Researcher: What surface does this antibody Fv cover on its target, a PepSY domain-containing protein from Planctomycetota?

The target sequence is: MAAQKQEEKHPDHDKPVHPQMNGIVGEQVMHQLGQPSGLLRVQVRKLWEDRYRVNIFVGVDAACATVAHSYFLVVDGEGKIVASTPKITRKY

The starting design is: VH: EVQLLESGGGLVQPGGSLRLSCAASGFISSKDYMNWVRQAPGKGLEWVSSISGRFGFTYYADSLKGRFTISRDNSKNTLYLQMNSLRAEDTAVYYCARTDIDGRTIWGQGTLVTVSS VL: QSVLTQPPSASGTPGQRVTISCTGTSSNLGDDTYVSWYQQLPGTAPKLLIYGNSNRPSGVPNRFSGSKSGTSASLAISGLRSEDFADYYCGTRDSDWTEMVFGGGTRLEIK

Folding the sequences together gives this model.
């Protein structure tokens, strides 16, 4: 995995620049949980600092969508999940 | 500096298949998204598909109805788009694009796909 | 037809300032989204002008600027020059980062 070894930490910036962070966080949840049948949306909300809420919506369409799972997360500066409430376990 | 070069475009009949390739030169991070975006003649940009770098999740525009498959080969630094059941409305220039963690998107030069009998 | 709305055309004279608007929804151009702007010269691939709502990549002149407020974004081009004749596209990813979203494009004419 040479490309990953060549990734350098970005210099300390004043800019709040990780536009992809929501995607990174949501994909980590899905990687750990698995993908449920009928998945409609992985909703990711930044709450404050390094805290996030992720909701997994399932159903046949948006009108019938339900939240199958909801997690409160703490992530590090790379977007790695360091804590989750409830604990994420593989269900799918 | 990363450069992207698409290939594999050409003339194909409706119902046919074609595989596009995008060779990347230079460093592609495991956190980059790789994307296919198309542009029909005289029309605007239309997102086709994306693949994430860390876990390889794939995303597709709803209009494709499962006809296209995005994939990547990290050992060859190459992105692919397998296109099946091609239709006249798939005629477009297909661009490969890399989006980095800061949201910067760079584009290849494009490859033309013409679907015509 | 495009998910983001742009005027189909804009015009100005050399030296003038012009703005190009881009309007979306809370899910594709709301608080958790970041707007990019692309310039497409005739017969060429798109080129990044602005990312992260207002950041210019290296090599883009400071007469190009971007802003975002609510569910709308603007590209401003000051000191218009004849080489600014191009199509301009806004683009985002949705707030969950599952799809790229583009405006319909704006053709900028210079007198």
């Amino acid at each position: 995995m040479a490309a990953q070894k060549q990734e350098e930490k970005h210099p300390d910036h004043d800019k709040p620049v990780h536009p992809q962070m929501n995607g990174i966080v949501g994909e980590q949840v899905m990687h750990q949980l698995g993908q449920p049948s009928g998945l409609l949306r992985v909703q990711v909300r930044k709450l404050w600092e390094d805290r996030y809420r992720v909701n997994i919506f399932v159903g046949v369409d948006a009108a019938c969508a339900t939240v199958a799972h909801s997690y409160f997360l703490v992530v590090d500066g790379e977007g790695k999940i360091v804590a989750s409430t409830p604990k994420i376990t593989r269900k799918y | 500096e990363v450069q992207l070069l698409e290939s594999g475009g050409g003339l194909v009949q409706p119902g046919g298949s074609l595989r596009l390739s995008c060779a990347a030169s230079g460093f592609i991070s495991s956190k980059d998204y790789m994307n296919w975006v198309r542009q029909a003649p005289g029309k605007g940009l239309e997102w086709v598909s994306s693949i994430s770098g860390r876990f390889g999740f794939t995303y597709y525009a709803d209009s494709l109805k499962g006809r296209f498959t995005i994939s990547r080969d990290n050992s060859k630094n190459t992105l692919y788009l397998q296109m099946n059941s091609l239709r006249a409305e798939d005629t477009a220039v297909y661009y490969c694009a890399r989006t980095d963690i800061d949201g910067r998107t760079i584009w290849g030069q494009g490859t033309l796909v013409t679907v015509s009998s | 037809q495009s998910v983001l709305t742009q005027p189909p055309s804009a015009s100005g004279t050399p030296g003038q300032r012009v703005t190009i608007s881009c309007t979306g929804t809370s899910s594709n151009l709301g608080d958790d989204t970041y707007v990019s702007w692309y310039q497409q010269l005739p017969g060429t691939a798109p080129k990044l002008l602005i990312y992260g709502n207002s950041n210019r990549p290296s090599g883009v002149p400071n007469r190009f600027s971007g802003s975002k407020s609510g569910t709308s974004a603007s590209l401003a081009i000051s000191g218009l020059r004849s080489e600014d004749f191009a199509d301009y596209y806004c683009g985002t990813r949705d707030s969950d980062w599952t799809e790229m979203v583009f405006g319909g494009g704006t053709r900028l004419e210079i007198k």

Modeller: Mainly a helical stretch from Pro19 to His31, plus nearby loops and a strand carrying Arg41. Numbering runs sequentially along each chain, and binder residues are labelled heavy or light. All structures and binding effects here are computed, not measured.

Researcher: What does heavy F55I do in CDR-H2?

Modeller: Predicted affinity falls sharply. Heavy Phe55 lies against target Glu27, Gln28 and His31, and the variant has no reliable placement. A branched isoleucine probably cannot replace the ring's broad face.

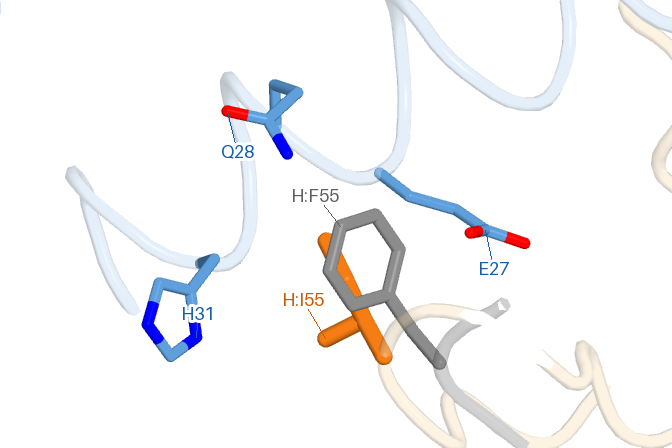
Heavy F55I beside target Glu27, Gln28 and His31, with the old side chain gray, the new one orange and target residues blue. Only one of the repeated predictions is pictured each time, with dashes for its possible hydrogen bonds; the text follows the consensus of the predictions, so the two can differ.

Researcher: And light D96V, in CDR-L3?

Modeller: Predicted affinity holds about level. Light Asp96 forms a salt bridge with target Arg41 and a hydrogen bond to the Val44 backbone. Valine simply rests against Arg41 in a shifted pose, so those polar links seem dispensable. The starting design stays.

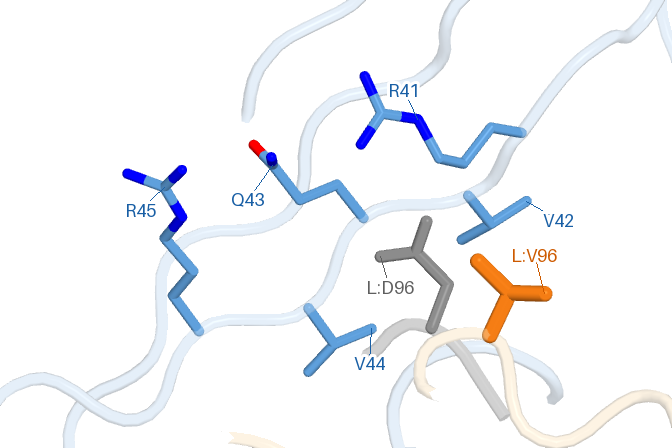
Light D96V with target Arg41 through Arg45.

Researcher: What about its neighbour, light W97F?

Modeller: Little changes in predicted binding, so it is not kept. Light Trp97 touches target Pro19, Gln20 and Gly23 and hydrogen-bonds to the Pro19 backbone. Phenylalanine lacks that donor but covers Pro19, Asn22 and Gly23 as the pose shifts. A smaller ring apparently suffices.

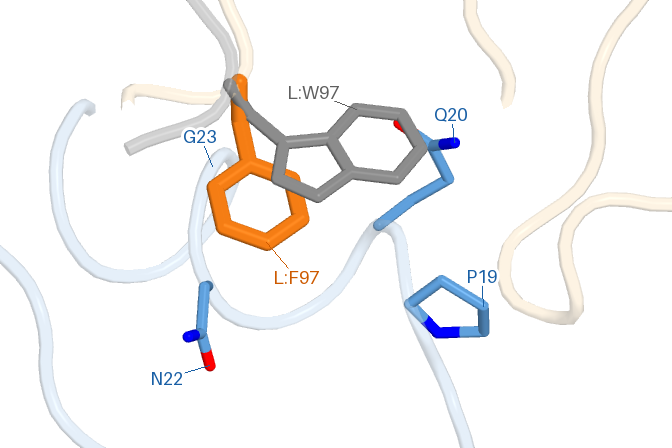
Light W97F with target Pro19, Gln20, Asn22 and Gly23.

Researcher: How does heavy I101L fare in CDR-H3?

Modeller: It is predicted to bind more weakly. Heavy Ile101 nestles against target His18, Gln20 and Ile24, while leucine leaves the pose uncertain. The two are isomers, so branching may matter.

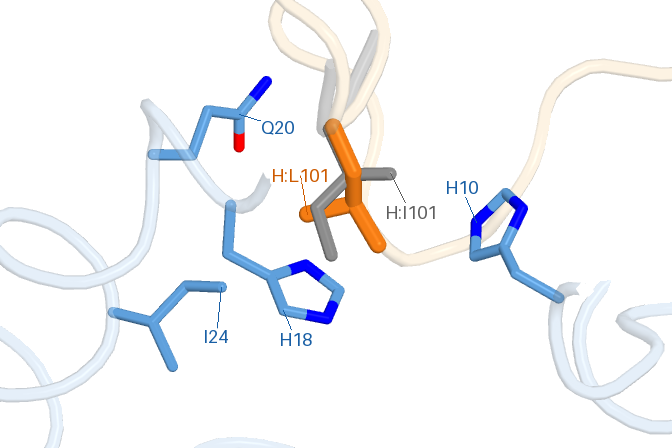
Heavy I101L, laid onto the earlier pose, near target His18, Gln20 and Ile24.

Researcher: And heavy F57M, in CDR-H2?

Modeller: Predicted affinity falls. Heavy Phe57 leans on target Glu27 and Met30, and methionine yields no dependable pose. It is hydrophobic too, but perhaps too flexible to stand in for a ring.

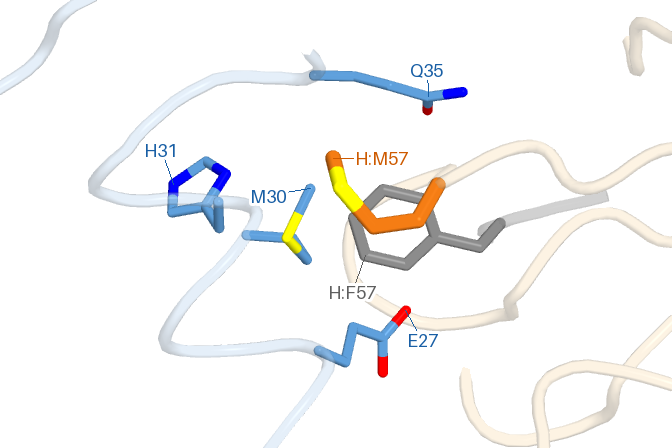
Heavy F57M near target Glu27, Met30 and His31.

Researcher: What happens with heavy S52G, in the same loop?

Modeller: Predicted affinity rises, and this becomes the working design. Heavy Ser52 hydrogen-bonds to target Glu27, which glycine only grazes. The pose shifts: heavy Tyr33 gains contact with Glu27 and a hydrogen bond to the target's Gly23 backbone, while light Asp96 loses its bond to target Val44. Removing the side chain may let the helix settle better.

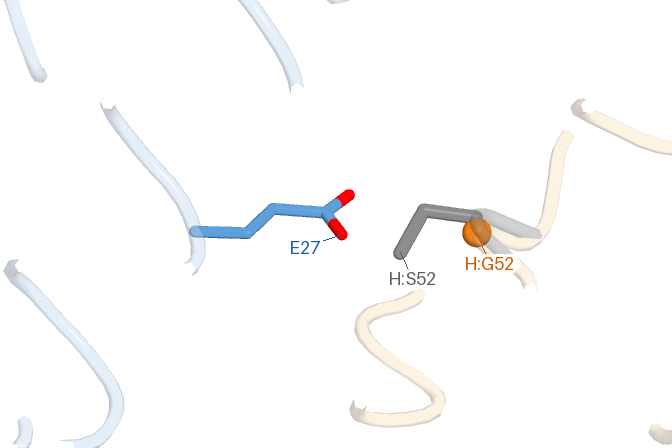
Heavy S52G beside target Glu27, with the old binder laid onto the new pose.

Researcher: On that background, what does heavy F57H do?

Modeller: The variant is predicted to bind far more weakly. Heavy Phe57 now covers target Glu27, Met30 and His31, and with histidine the placement is unreliable. Taken with methionine, this suggests the spot needs a ring that is also nonpolar.

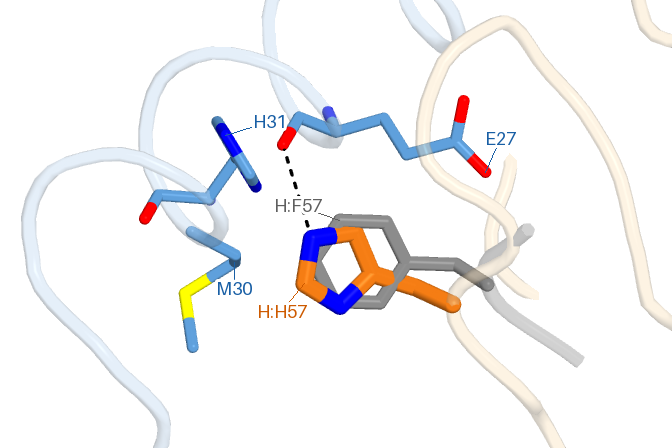
Heavy F57H with target Glu27, Met30 and His31.

Researcher: And heavy Y33T, in CDR-H1?

Modeller: Predicted affinity drops. Heavy Tyr33 touches target Gln20 and hydrogen-bonds to Glu27 and the Gly23 backbone. Threonine keeps no lasting contact, and the pose moves. It has a hydroxyl but presumably lacks the reach.

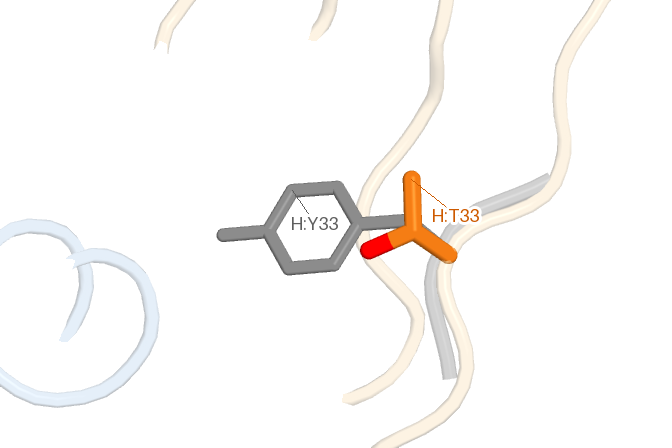
Heavy Y33T, with the old binder laid onto the new pose.

Researcher: What about heavy F55H?

Modeller: Predicted affinity falls steeply. Phenylalanine's fit against target Glu27, Gln28 and His31 gives way to an unresolved pose. Since isoleucine also fares poorly, neither hydrophobicity nor a ring alone seems enough.

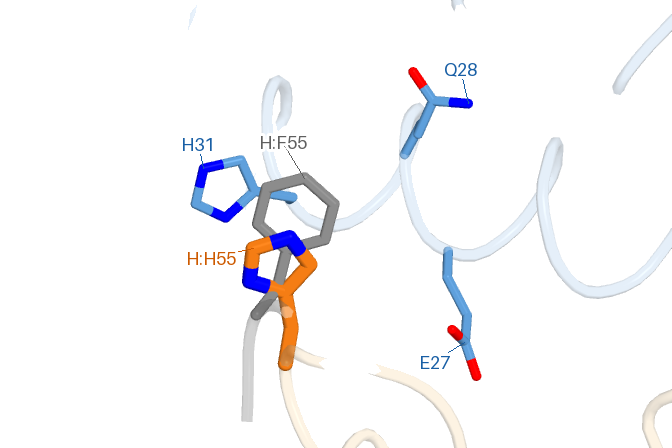
Heavy F55H with target Glu27, Gln28 and His31.

Researcher: How does light Y34R do in CDR-L1?

Modeller: It is predicted to bind much more weakly. Light Tyr34 rests on target Pro19, and the arginine variant cannot be placed reliably. Proline pairs well with aromatic faces, which a flexible, charged chain probably imitates poorly.

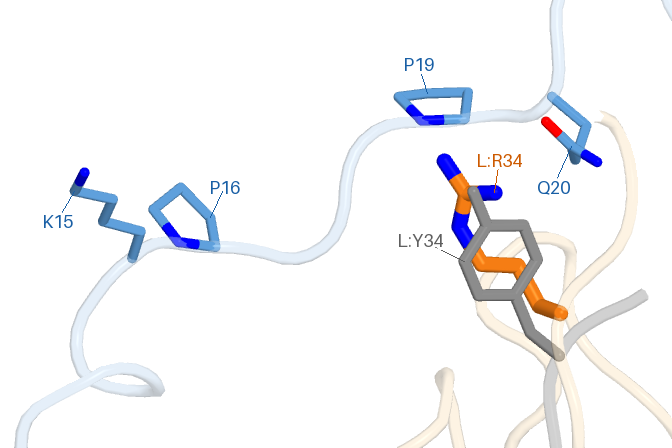
Light Y34R near target Lys15, Pro16, Pro19 and Gln20.

Researcher: And heavy R104I, in CDR-H3?

Modeller: There is a large fall in predicted affinity. Heavy Arg104 has no persistent target contact, yet isoleucine leaves the pose in doubt. The contacts do not explain this; the arginine might support the loop's shape.

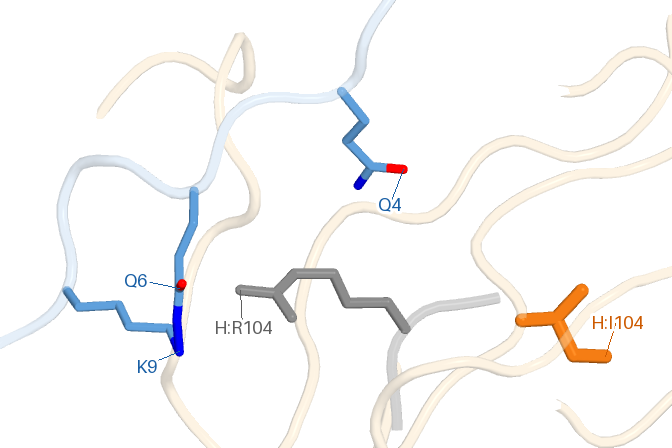
Heavy R104I, laid onto the earlier pose, near target Gln4, Gln6 and Lys9.

Researcher: What does heavy G53L do in CDR-H2?

Modeller: It is predicted to bind more tightly and joins heavy S52G in the working design. Neither glycine nor leucine steadily touches the target. Elsewhere, light Asp32 gains a salt bridge with target Arg45, and heavy Tyr33 leaves target Gln20. Any benefit looks indirect, perhaps from a less flexible loop.

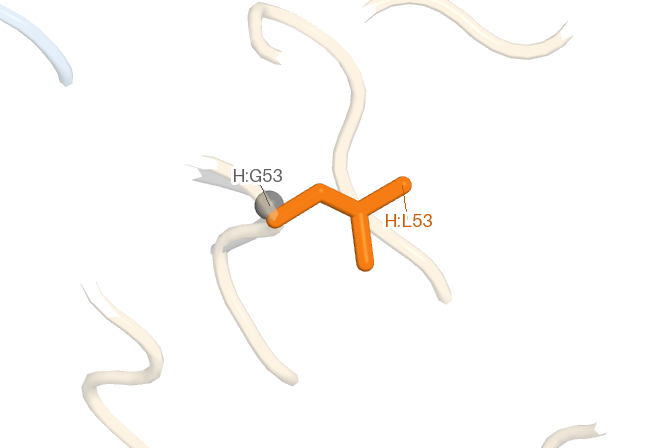
Heavy G53L, with no target residue close enough to draw.

Researcher: And heavy Y59F, further along?

Modeller: Predicted affinity falls a long way. Heavy Tyr59 lies against target Glu27 and hydrogen-bonds to it, whereas phenylalanine hardly reaches it. The links from heavy Tyr33 to target Gly23 and from light Asp32 to target Arg45 also go, though new contacts form at target Gln20. Only a hydroxyl is removed, so it likely helps anchor the interface.

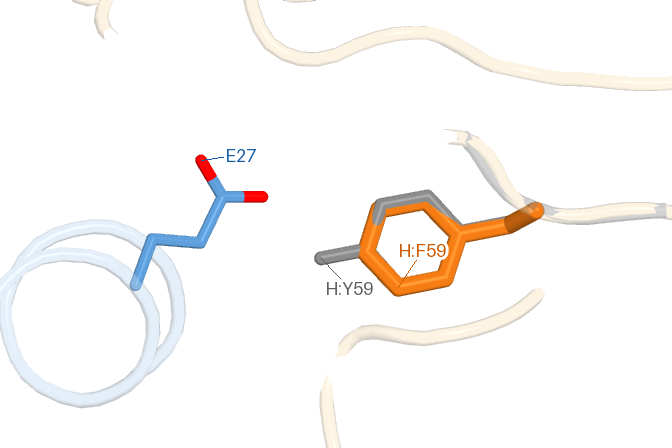
Heavy Y59F beside target Glu27, with the old binder laid onto the new pose.

Researcher: What about light D96M?

Modeller: Predicted affinity is essentially unchanged, and aspartate stays. Methionine gives up the salt bridge with target Arg41 and just brushes Val42. As with valine, the charge appears optional.

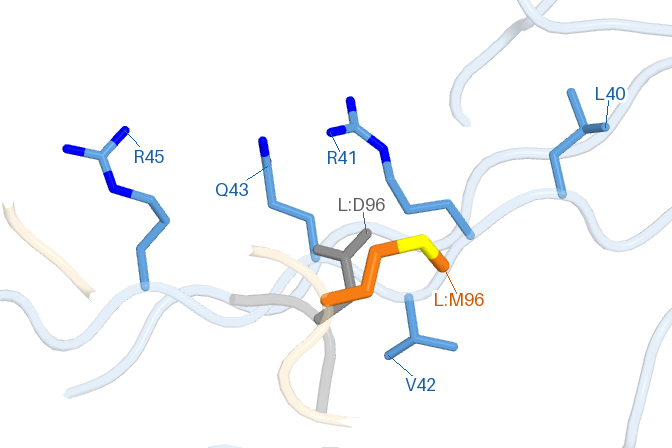
Light D96M with target Arg41, Val42 and Arg45.

Researcher: And light S95Q, next door?

Modeller: It is predicted to bind about as well, and is not carried forward. Light Ser95 skims target Arg41, Val44 and Arg45, while the longer glutamine lies along Arg45 and hydrogen-bonds to it. Arg45 also switches its salt bridge from light Asp32 to light Asp96, so this may be a trade of partners with no net gain.

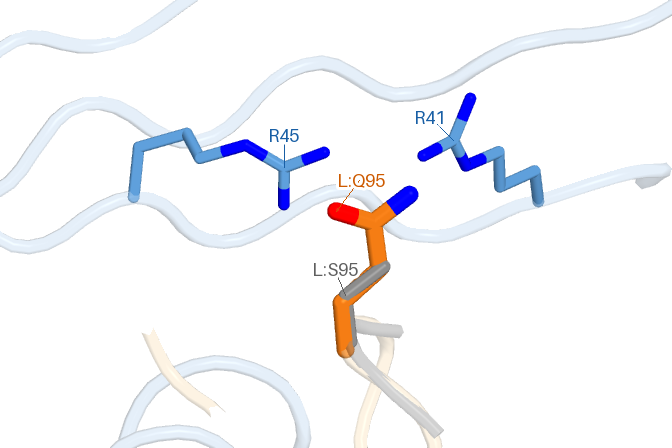
Light S95Q near target Arg41 and Arg45, with the old binder laid onto the new pose.

Researcher: How does heavy Y33N fare?

Modeller: Predicted binding is far weaker. Heavy Tyr33 here contacts target Ile24 and hydrogen-bonds to Glu27 and the Gly23 backbone; asparagine merely grazes Gln20. Like threonine, it is polar but seemingly too short.

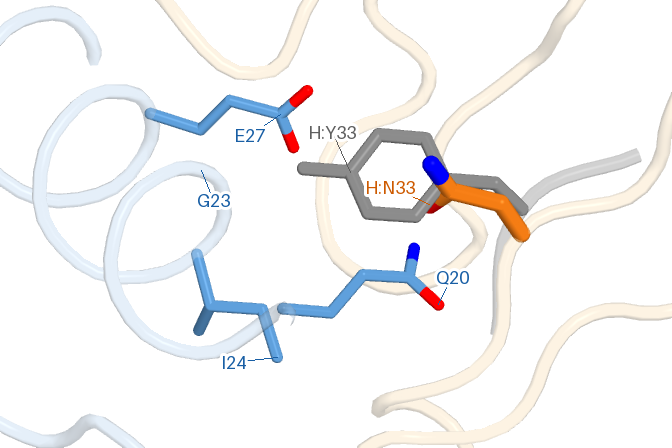
Heavy Y33N with target Gln20, Gly23, Ile24 and Glu27.

Researcher: And heavy S30D, in CDR-H1?

Modeller: Predicted affinity rises, and the working design takes the mutation. Heavy Ser30 has no stable target contact, and aspartate only faintly touches target Ile24, so the contacts leave the gain unexplained.

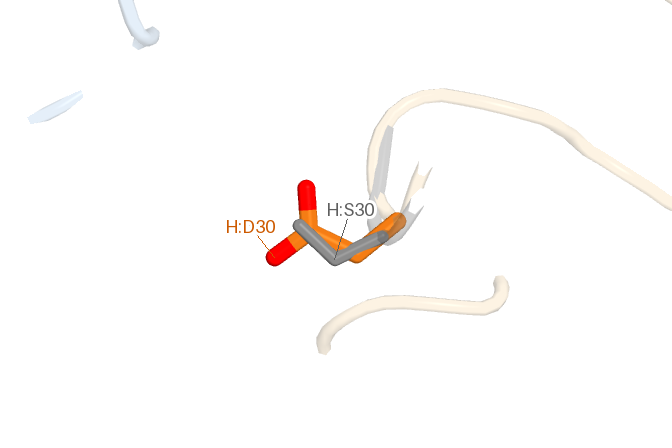
Heavy S30D, with no target residue close enough to draw.

Researcher: Which design comes out best overall?

Modeller: The one with heavy S30D/S52G/G53L. It is predicted to bind far more tightly than the start, with a confidently modelled interface.

Its sequence is: VH: EVQLLESGGGLVQPGGSLRLSCAASGFISDKDYMNWVRQAPGKGLEWVSSIGLRFGFTYYADSLKGRFTISRDNSKNTLYLQMNSLRAEDTAVYYCARTDIDGRTIWGQGTLVTVSS VL: QSVLTQPPSASGTPGQRVTISCTGTSSNLGDDTYVSWYQQLPGTAPKLLIYGNSNRPSGVPNRFSGSKSGTSASLAISGLRSEDFADYYCGTRDSDWTEMVFGGGTRLEIK

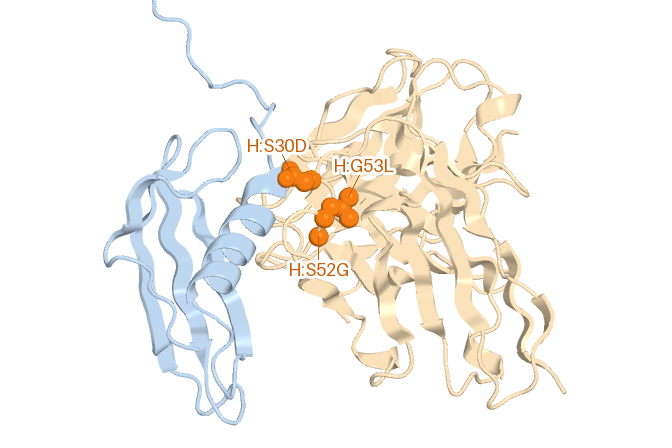
The final complex, with the target pale blue, the binder pale orange and the changed side chains as orange spheres.

Researcher: So what does this target want from a binder?

Modeller: The predictions favor aromatic side chains along its helix. Heavy Tyr33 and Tyr59 supply hydroxyls to target Glu27, while heavy Phe55 and Phe57 lay nonpolar rings over the stretch from Glu27 to His31. At the helix's other end, heavy Ile101 fits against target His18 and Gln20, and light Tyr34 covers target Pro19, helped by either tryptophan or phenylalanine at light 97.

The predicted gains come from residues with little direct contact: aspartate at heavy 30, glycine at heavy 52 and leucine at heavy 53. Light 95 and 96, facing the target's arginines, tolerate change without predicted benefit. The predictions argue against shortening heavy Tyr33, removing the heavy Tyr59 hydroxyl, giving heavy 55 or 57 an aliphatic or polar side chain, or putting arginine at light 34. They also caution against assuming that a close substitute, such as leucine for heavy Ile101, or a change outside the contacts, such as at heavy Arg104, comes free.